# A nanobody interface with ribosomal protein bS16

The target was small ribosomal subunit protein bS16: MAVKLRLTRMGNKKRAFYRIVAVNSETRRDGRPLEYIGFYNPMVDPAEVKIDAEKVQKWLALGAEPTDTVRNLIKKQQA

The starting nanobody, numbered sequentially rather than by an antibody scheme, was: ELQLVESGGGLVQAGGSLTVSCAASGRGFSLYALGWSRQAPGKERELVAGISTSSRANYADTVKGRFTISRDNAKNTLYLQMNSLKPEDTAMYYCAARYIDIEGRLLSYWGQGTQVTVSG

Predicted starting complex, target first:
């Protein structure tokens, strides 16, 4: 079983907000996530990003694969 | 880069205890999320325990209450104390270190494993 850290869209297409989630890679995109990790709002400038660092550390230790987008958001929070 | 070497595995009777260790060489050990995984013959590798850079531990339900993960950043060493061992705990135990660097790259390192065999 492979776990990914990825974005899940919230809201509608014109006012999109995202949650950062851990998901089983075998689950469809609209399936229930394993855990909610954070929030990304690109509708403001600068973009609002909130990430629970302990949950990221937990899932990394568990072997999860973050998507490119999630890795970039994590990088920005560490800067 | 980080090189990981497990040790401490062996044969132990059911109900017994064993500590396995993972010694790291290289730079930046304290920056890594660390974990133990195990693989029994014919089965998929499964997570056993993980520990964050701030030493917060997480456990698989199958070992919760029996196993304790810890890290000693001064010694670059990760530990797994295994108590109340069961034959189902028989597996090759691997340590792993994972870190997302300043450039957003996932650094992921694994050891070669140490065998734990629980008889009875």
């Amino acid at each position: 079983m492979a776990v990914k850290l990825r974005l899940t869209r919230m809201g509608n297409k014109k006012r999109a907000f995202y949650r950062i989630v851990a998901v089983n890679s075998e689950t469809r995109r609209d399936g229930r996530p394993l855990e909610y990790i954070g929030f990304y709002n690109p509708m403001v400038d600068p973009a609002e990003v909130k990430i629970d660092a302990e949950k990221v550390q937990k899932w990394l230790a568990l072997g999860a694969e973050p998507t490119d987008t999630v890795r970039n958001l994590i990088k920005k929070q560490q800067a | 880069e980080l090189q990981l070497v497990e040790s401490g595995g062996g044969l132990v009777q059911a109900g017994g205890s064993l500590t396995v260790s993972c010694a790291a060489s290289g730079r930046g050990f304290s920056l890594y999320a660390l974990g133990w995984s195990r693989q029994a013959p014919g089965k998929e590798r499964e997570l056993v325990a993980g520990i964050s850079t701030s030493s917060r531990a997480n456990y698989a339900d199958t070992v919760k209450g029996r196993f304790t993960i810890s890290r000693d950043n001064a010694k670059n060493t990760l530990y797994l104390q295994m108590n109340s061992l069961k034959p189902e705990d028989t597996a090759m135990y691997y340590c792993a270190a994972r870190y997302i660097d300043i450039e957003g790259r996932l650094l992921s390192y694994w050891g070669q494993g140490t065998q734990v065999t629980v008889s009875g």

All structures and binding outcomes here were computed, and none was checked by experiment.

## The binder's CDR loops against the target

The first design carried T53S in CDR2, and the modelled interface improved. The binder's Thr53 had only grazed the target's Gln57, whereas Ser53 hydrogen-bonded to it through both backbone and side chain. Serine keeps threonine's hydroxyl without the methyl group, which may have let the loop settle closer to the glutamine. This design became the running best.

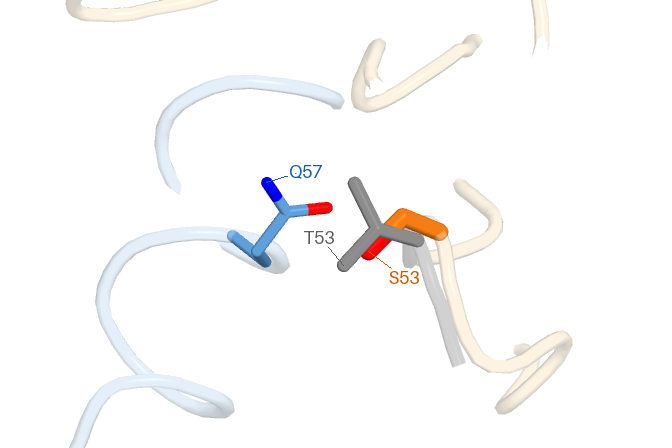
T53S beside the target's Gln57, with the old side chain in gray, the new one in orange and the target in blue. The close-ups each come from a single predicted structure, whose polar contacts are dashed; only those that persist from model to model count as bonds in the text.

With I100F in CDR3, the modelled interaction got much weaker. Ile100 had rested against the target's Leu60 and Ile74, while its backbone hydrogen-bonded to Gln78. The phenylalanine variant could not be placed reliably on the target. Both side chains are hydrophobic, so the difficulty was probably the size and shape of the ring. Ile100 stayed.

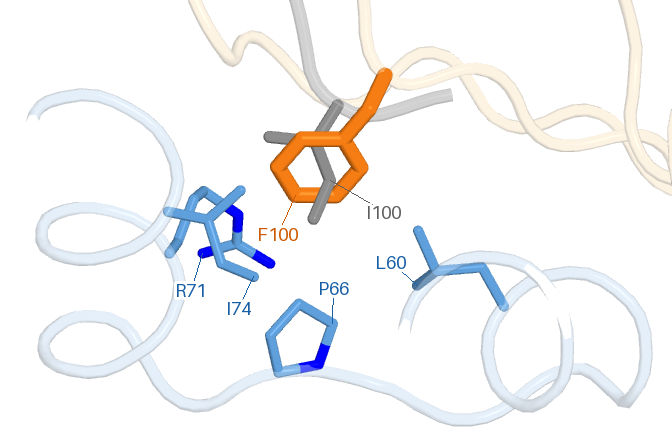
I100F with the target's Leu60, Pro66, Arg71 and Ile74.

The CDR1 mutation L34E was predicted to be very harmful and was dropped. Leu34 had scarcely reached the target's Ala61, yet the glutamate variant had no dependable binding arrangement. So slight a contact does not explain the loss. This position usually points into a nanobody's core, where a charge could have disturbed the support for the loop.

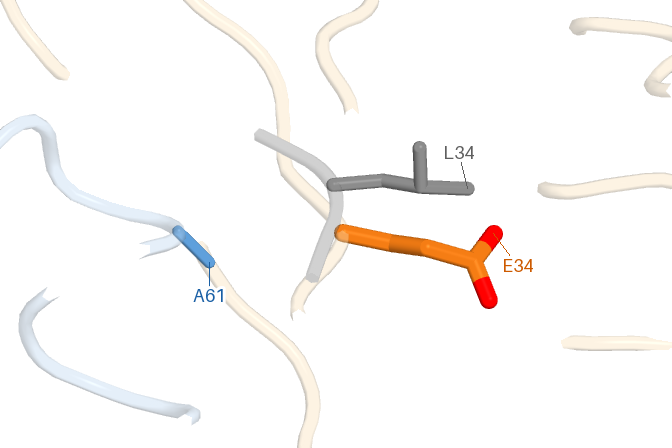
L34E near the target's Ala61.

G104Y, in CDR3, was far inferior to the running best by the score. The backbone of Gly104 had hydrogen-bonded to the target's Arg71, and with tyrosine no convincing complex emerged. Glycine can adopt backbone angles that other residues find costly, so the loop may have relied on it for its shape. Gly104 was retained.

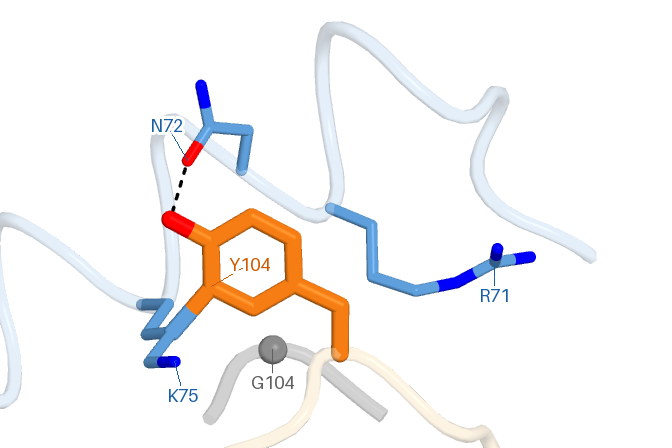
G104Y with the target's Arg71, Asn72 and Lys75.

When R98Y was made in the same loop, the modelled interface deteriorated sharply. Arg98 had lain against the target's Leu60 and Gly63, hydrogen-bonded to the backbone of Gly63 and Ala64, and formed a salt bridge with Glu65. The tyrosine variant's placement was uncertain, and it was set aside. A rigid, neutral ring was presumably a poor substitute for a flexible chain whose positive tip suits backbone carbonyls and a nearby acid.

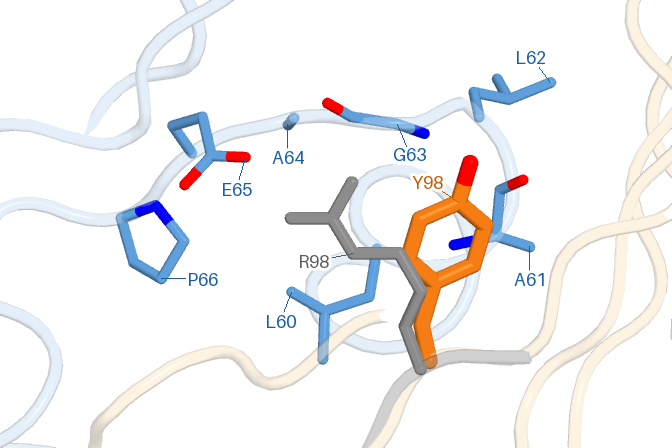
R98Y laid onto the earlier design's pose, with the target's Leu60 through Pro66.

## CDR2 along the target's Glu54, Gln57 and Lys58

The next design combined S52T and R56K, and the modelled interaction got stronger. Ser52 had hydrogen-bonded to the target's Glu54 and touched Gln57. In this model Thr52 lacked that bond but packed against both Gln57 and Lys58. Meanwhile, the binder's Lys56 only brushed the target's Glu54, on which Arg56 had rested. Threonine's extra methyl may have filled space along the helix, but neither mutation was tried alone, so the credit cannot be assigned. Both entered the running best.

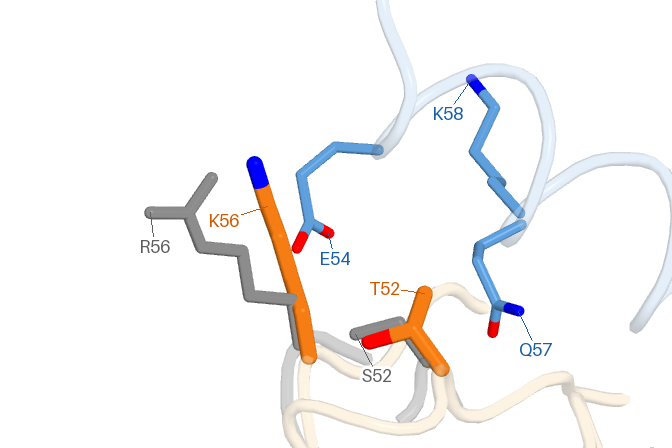
S52T and R56K with the target's Glu54, Gln57 and Lys58.

T52Y followed and was predicted to do great harm. Where Thr52 had fitted against the target's Gln57 and Lys58, tyrosine left the binder without a well-defined position. Since serine and threonine were both accommodated, the likely problem was too little room for a ring. Thr52 was kept.

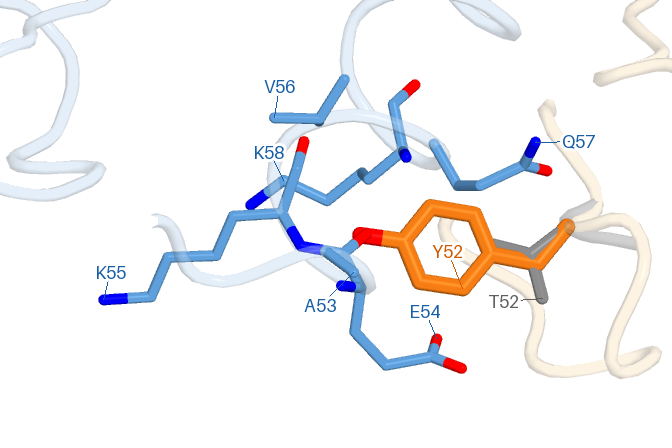
T52Y superimposed on the earlier design's pose, with the target's Ala53 through Lys58.

## CDR1 and CDR3 around the target's Leu60, Ala61 and Arg71

Pairing L34V with R98S made the modelled interaction much weaker, and neither was carried forward. Val34, like leucine, barely met the target's Ala61. In the running best, Arg98 packed against the target's Leu60 and Gly63, though its earlier polar contacts were absent from that model. Ser98 reached only Leu60. In CDR2, the binder's Lys56 gained a salt bridge to the target's Glu54, while the binder's Ser54 lost its hydrogen bond to that residue. Shortening residue 98 was a plausible cause, but an effect of Val34 could not be excluded.

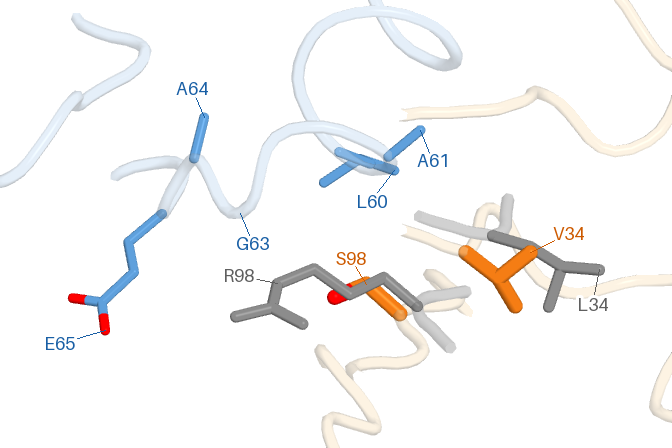
R98S and L34V with the target's Leu60, Ala61, Gly63, Ala64 and Glu65.

R98I, made alone, was far inferior by the score. Arginine's packing against the target's Leu60 and Gly63 gave way to a complex that could not be modelled with confidence. Isoleucine is hydrophobic but shorter and branched near the backbone, which suggested that a greasy surface alone was not enough here. Arg98 remained.

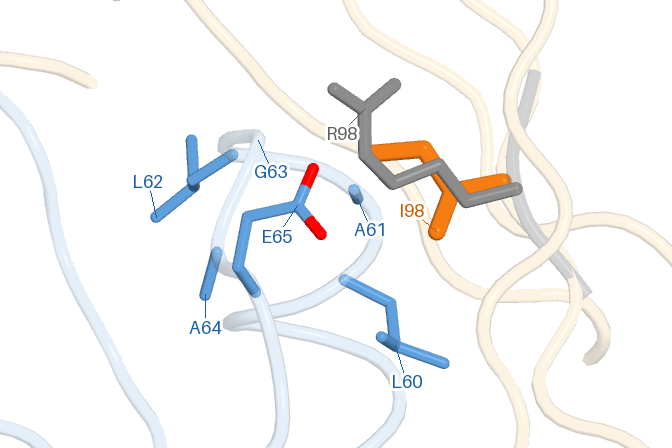
R98I laid onto the earlier design's pose, with the target's Leu60 through Glu65.

The modelled interface deteriorated badly with G104D. An aspartate might seem a natural partner for the target's Arg71, but the existing hydrogen bond came from the backbone of Gly104, and the variant found no reliable placement. Any charge attraction apparently failed to make up for losing glycine, and the mutation was discarded.

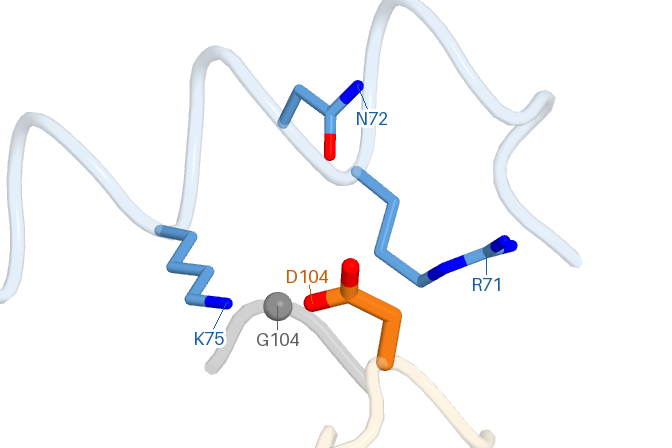
G104D with the target's Arg71, Asn72 and Lys75.

In CDR1, A33Y was predicted to be strongly harmful. The methyl group of Ala33 had nestled against the target's Gln57, Leu60 and Ala61, and with tyrosine there was no trustworthy model of the complex. The long phenolic side chain may have exceeded the space beside this helix. The running best kept alanine.

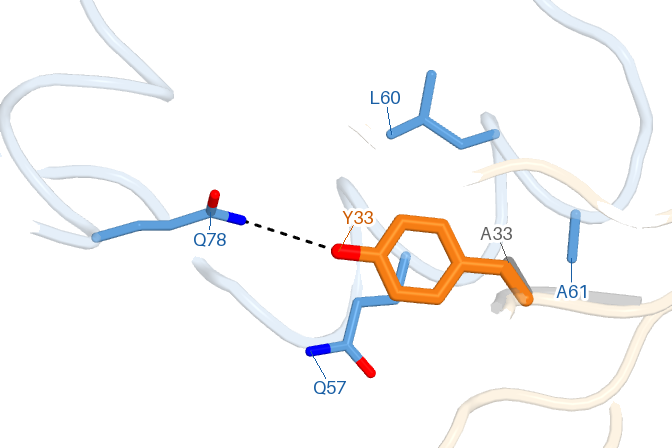
A33Y with the target's Gln57, Leu60, Ala61 and Gln78.

The CDR3 mutation Y99R was predicted to be helpful and joined the running best. Tyr99 had made no consistent contact with the target, and Arg99 only skimmed the target's Leu60. The contacts therefore did not explain the gain, although an indirect effect on loop shape was possible.

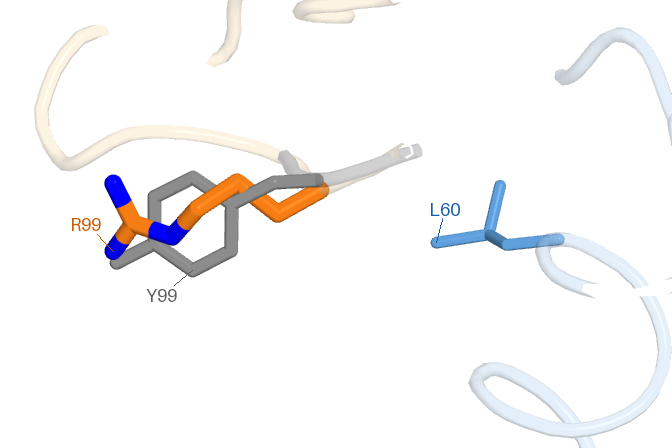
Y99R near the target's Leu60.

A33H was predicted to be harmless, leaving the design about level with the running best. His33 met the same target residues as alanine had: Gln57, Leu60 and Ala61. The binder's Thr52, however, lost its packing against the target's Lys58, along with the hydrogen bond and packing to Glu54 that it showed in the running best. Position 33 could evidently hold a ring smaller than tyrosine's, perhaps at some cost to CDR2. With nothing gained, Ala33 stayed.

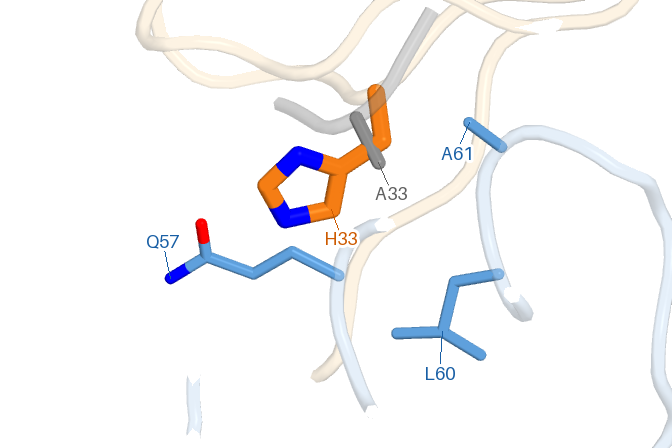
A33H with the target's Gln57, Leu60 and Ala61.

A design carrying both A33V and G104R was far inferior by the score. Val33 preserved alanine's contacts. Arg104 kept the backbone hydrogen bond to the target's Arg71 and added packing against Asn72 and Lys75. Elsewhere, the binder's Lys56 gained a salt bridge to the target's Glu54 and its Ile100 reached the target's Lys75, while its Thr52 lost hold of Glu54 and Lys58. New contacts thus did not guarantee a better prediction. The effects of the mutations could not be separated, and both were dropped.

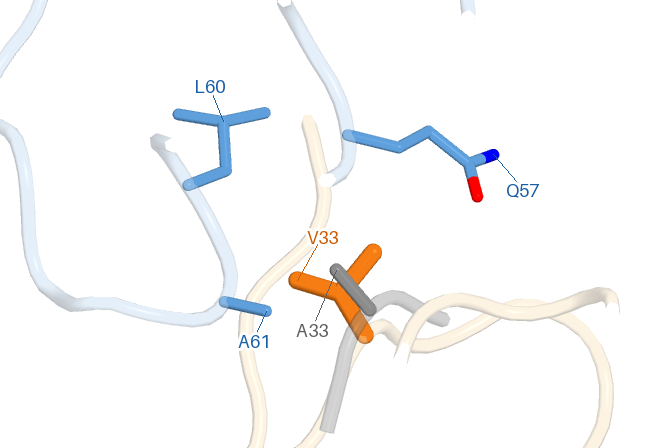
A33V with the target's Gln57, Leu60 and Ala61.

## CDR3 across the target's Gly63–Pro66 loop and adjoining helices

With G104Q alone, the modelled interaction became much weaker. Gln104 retained glycine's backbone hydrogen bond to the target's Arg71 and also leaned on Arg71 and Lys75, so the contacts gave no reason for the decline. Aromatic, acidic and neutral polar replacements had now each fared poorly on their own, consistent with a need for glycine's small size or backbone freedom. Gly104 stayed in place.

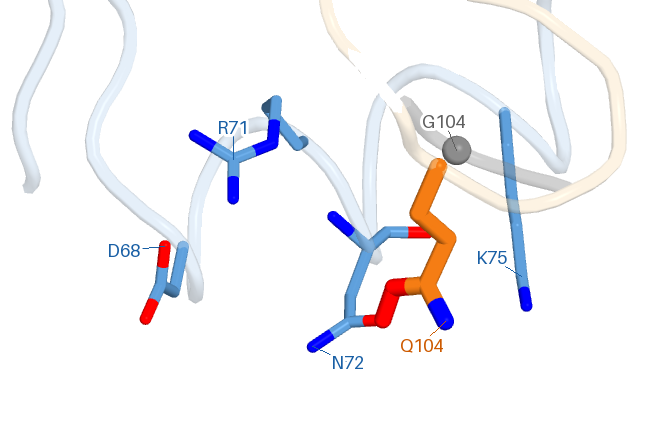
G104Q with the target's Asp68, Arg71, Asn72 and Lys75.

R98I was then tried with Arg99 beside it, and it was again predicted to be very harmful. In this running best, Arg98 hydrogen-bonded to the backbone of the target's Leu60, Gly63 and Ala64, packed against Leu60 and Gly63, and paired with Glu65. An isoleucine side chain can make none of those polar interactions, which may be why the variant could not be positioned reliably. It was not kept.

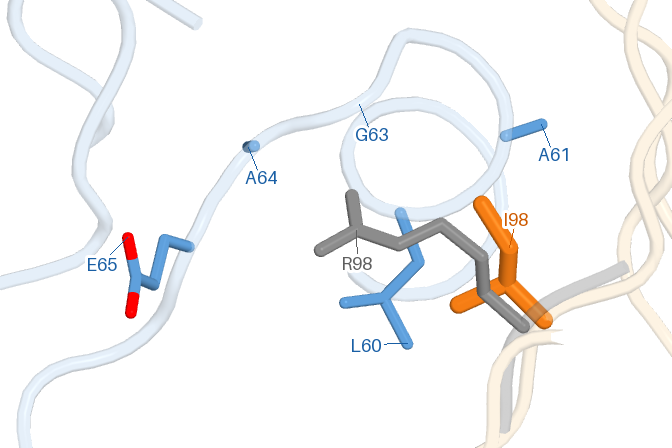
R98I with the target's Leu60, Ala61, Gly63, Ala64 and Glu65.

With L106Y, the modelled interface improved. Leu106 had only lightly touched the target's Leu60, Glu65, Pro66 and Arg71. Tyr106 packed against Leu60, Glu65 and Pro66 and hydrogen-bonded to the backbone of Ala64, and the binder's Ile100 also gained contact with Pro66. In exchange, the binder's Arg98 lost its bonds to the backbone of Gly63 and Ala64 and its salt bridge with Glu65. A broad ring tipped with a hydroxyl apparently covered this target loop well enough to outweigh those losses, and the mutation was kept.

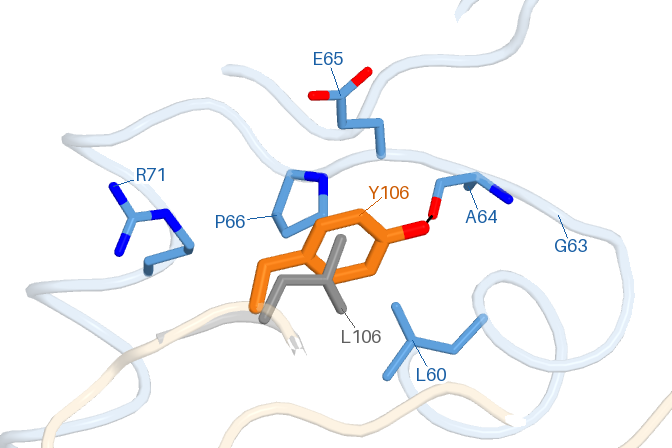
L106Y with the target's Leu60, Gly63 through Pro66, and Arg71.

## The interface as a whole

The best design overall carried S52T, T53S, R56K, Y99R and L106Y. It was far superior to the start by the score, and its interface was predicted with confidence.

Its sequence was: ELQLVESGGGLVQAGGSLTVSCAASGRGFSLYALGWSRQAPGKERELVAGITSSSKANYADTVKGRFTISRDNAKNTLYLQMNSLKPEDTAMYYCAARRIDIEGRYLSYWGQGTQVTVSG

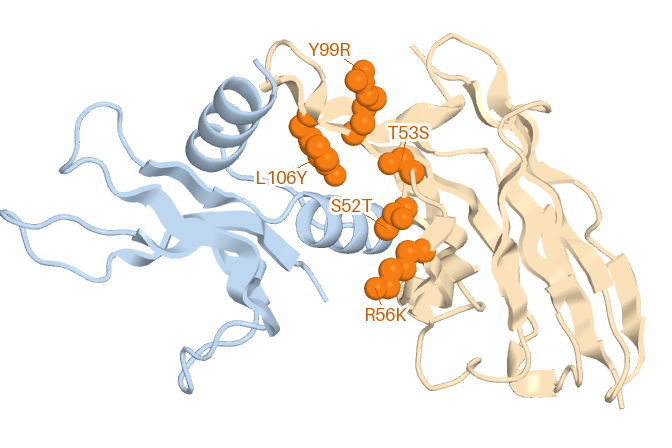
The whole final complex, with the target in pale blue, the binder in pale orange and the side chains that differ from the start as orange spheres.

Along the target helix bearing Gln57, the predictions favored compact binder residues: alanine at 33, threonine at 52 (introduced together with Lys56) and a hydrogen-bonding serine at 53. The binder's Leu47 and Asn58, which were never varied, extended the contact to the target's Leu62.

In CDR3, they favored a long, positive arginine at 98, an aliphatic isoleucine at 100 and an aromatic tyrosine at 106, all gathered around the target's Leu60 and the loop after it. Arginine was preferred to tyrosine at 99 for reasons that remained unclear. The binder's Gly104 and Asp101 offered backbone hydrogen bonds to the target's Arg71 and Gln78, respectively, and its Ile102 lay against Gln78.

The predictions argued against replacing the binder's Arg98 or Gly104, even for added contacts, and against tyrosine at 33 or 52, phenylalanine at 100 and glutamate at 34.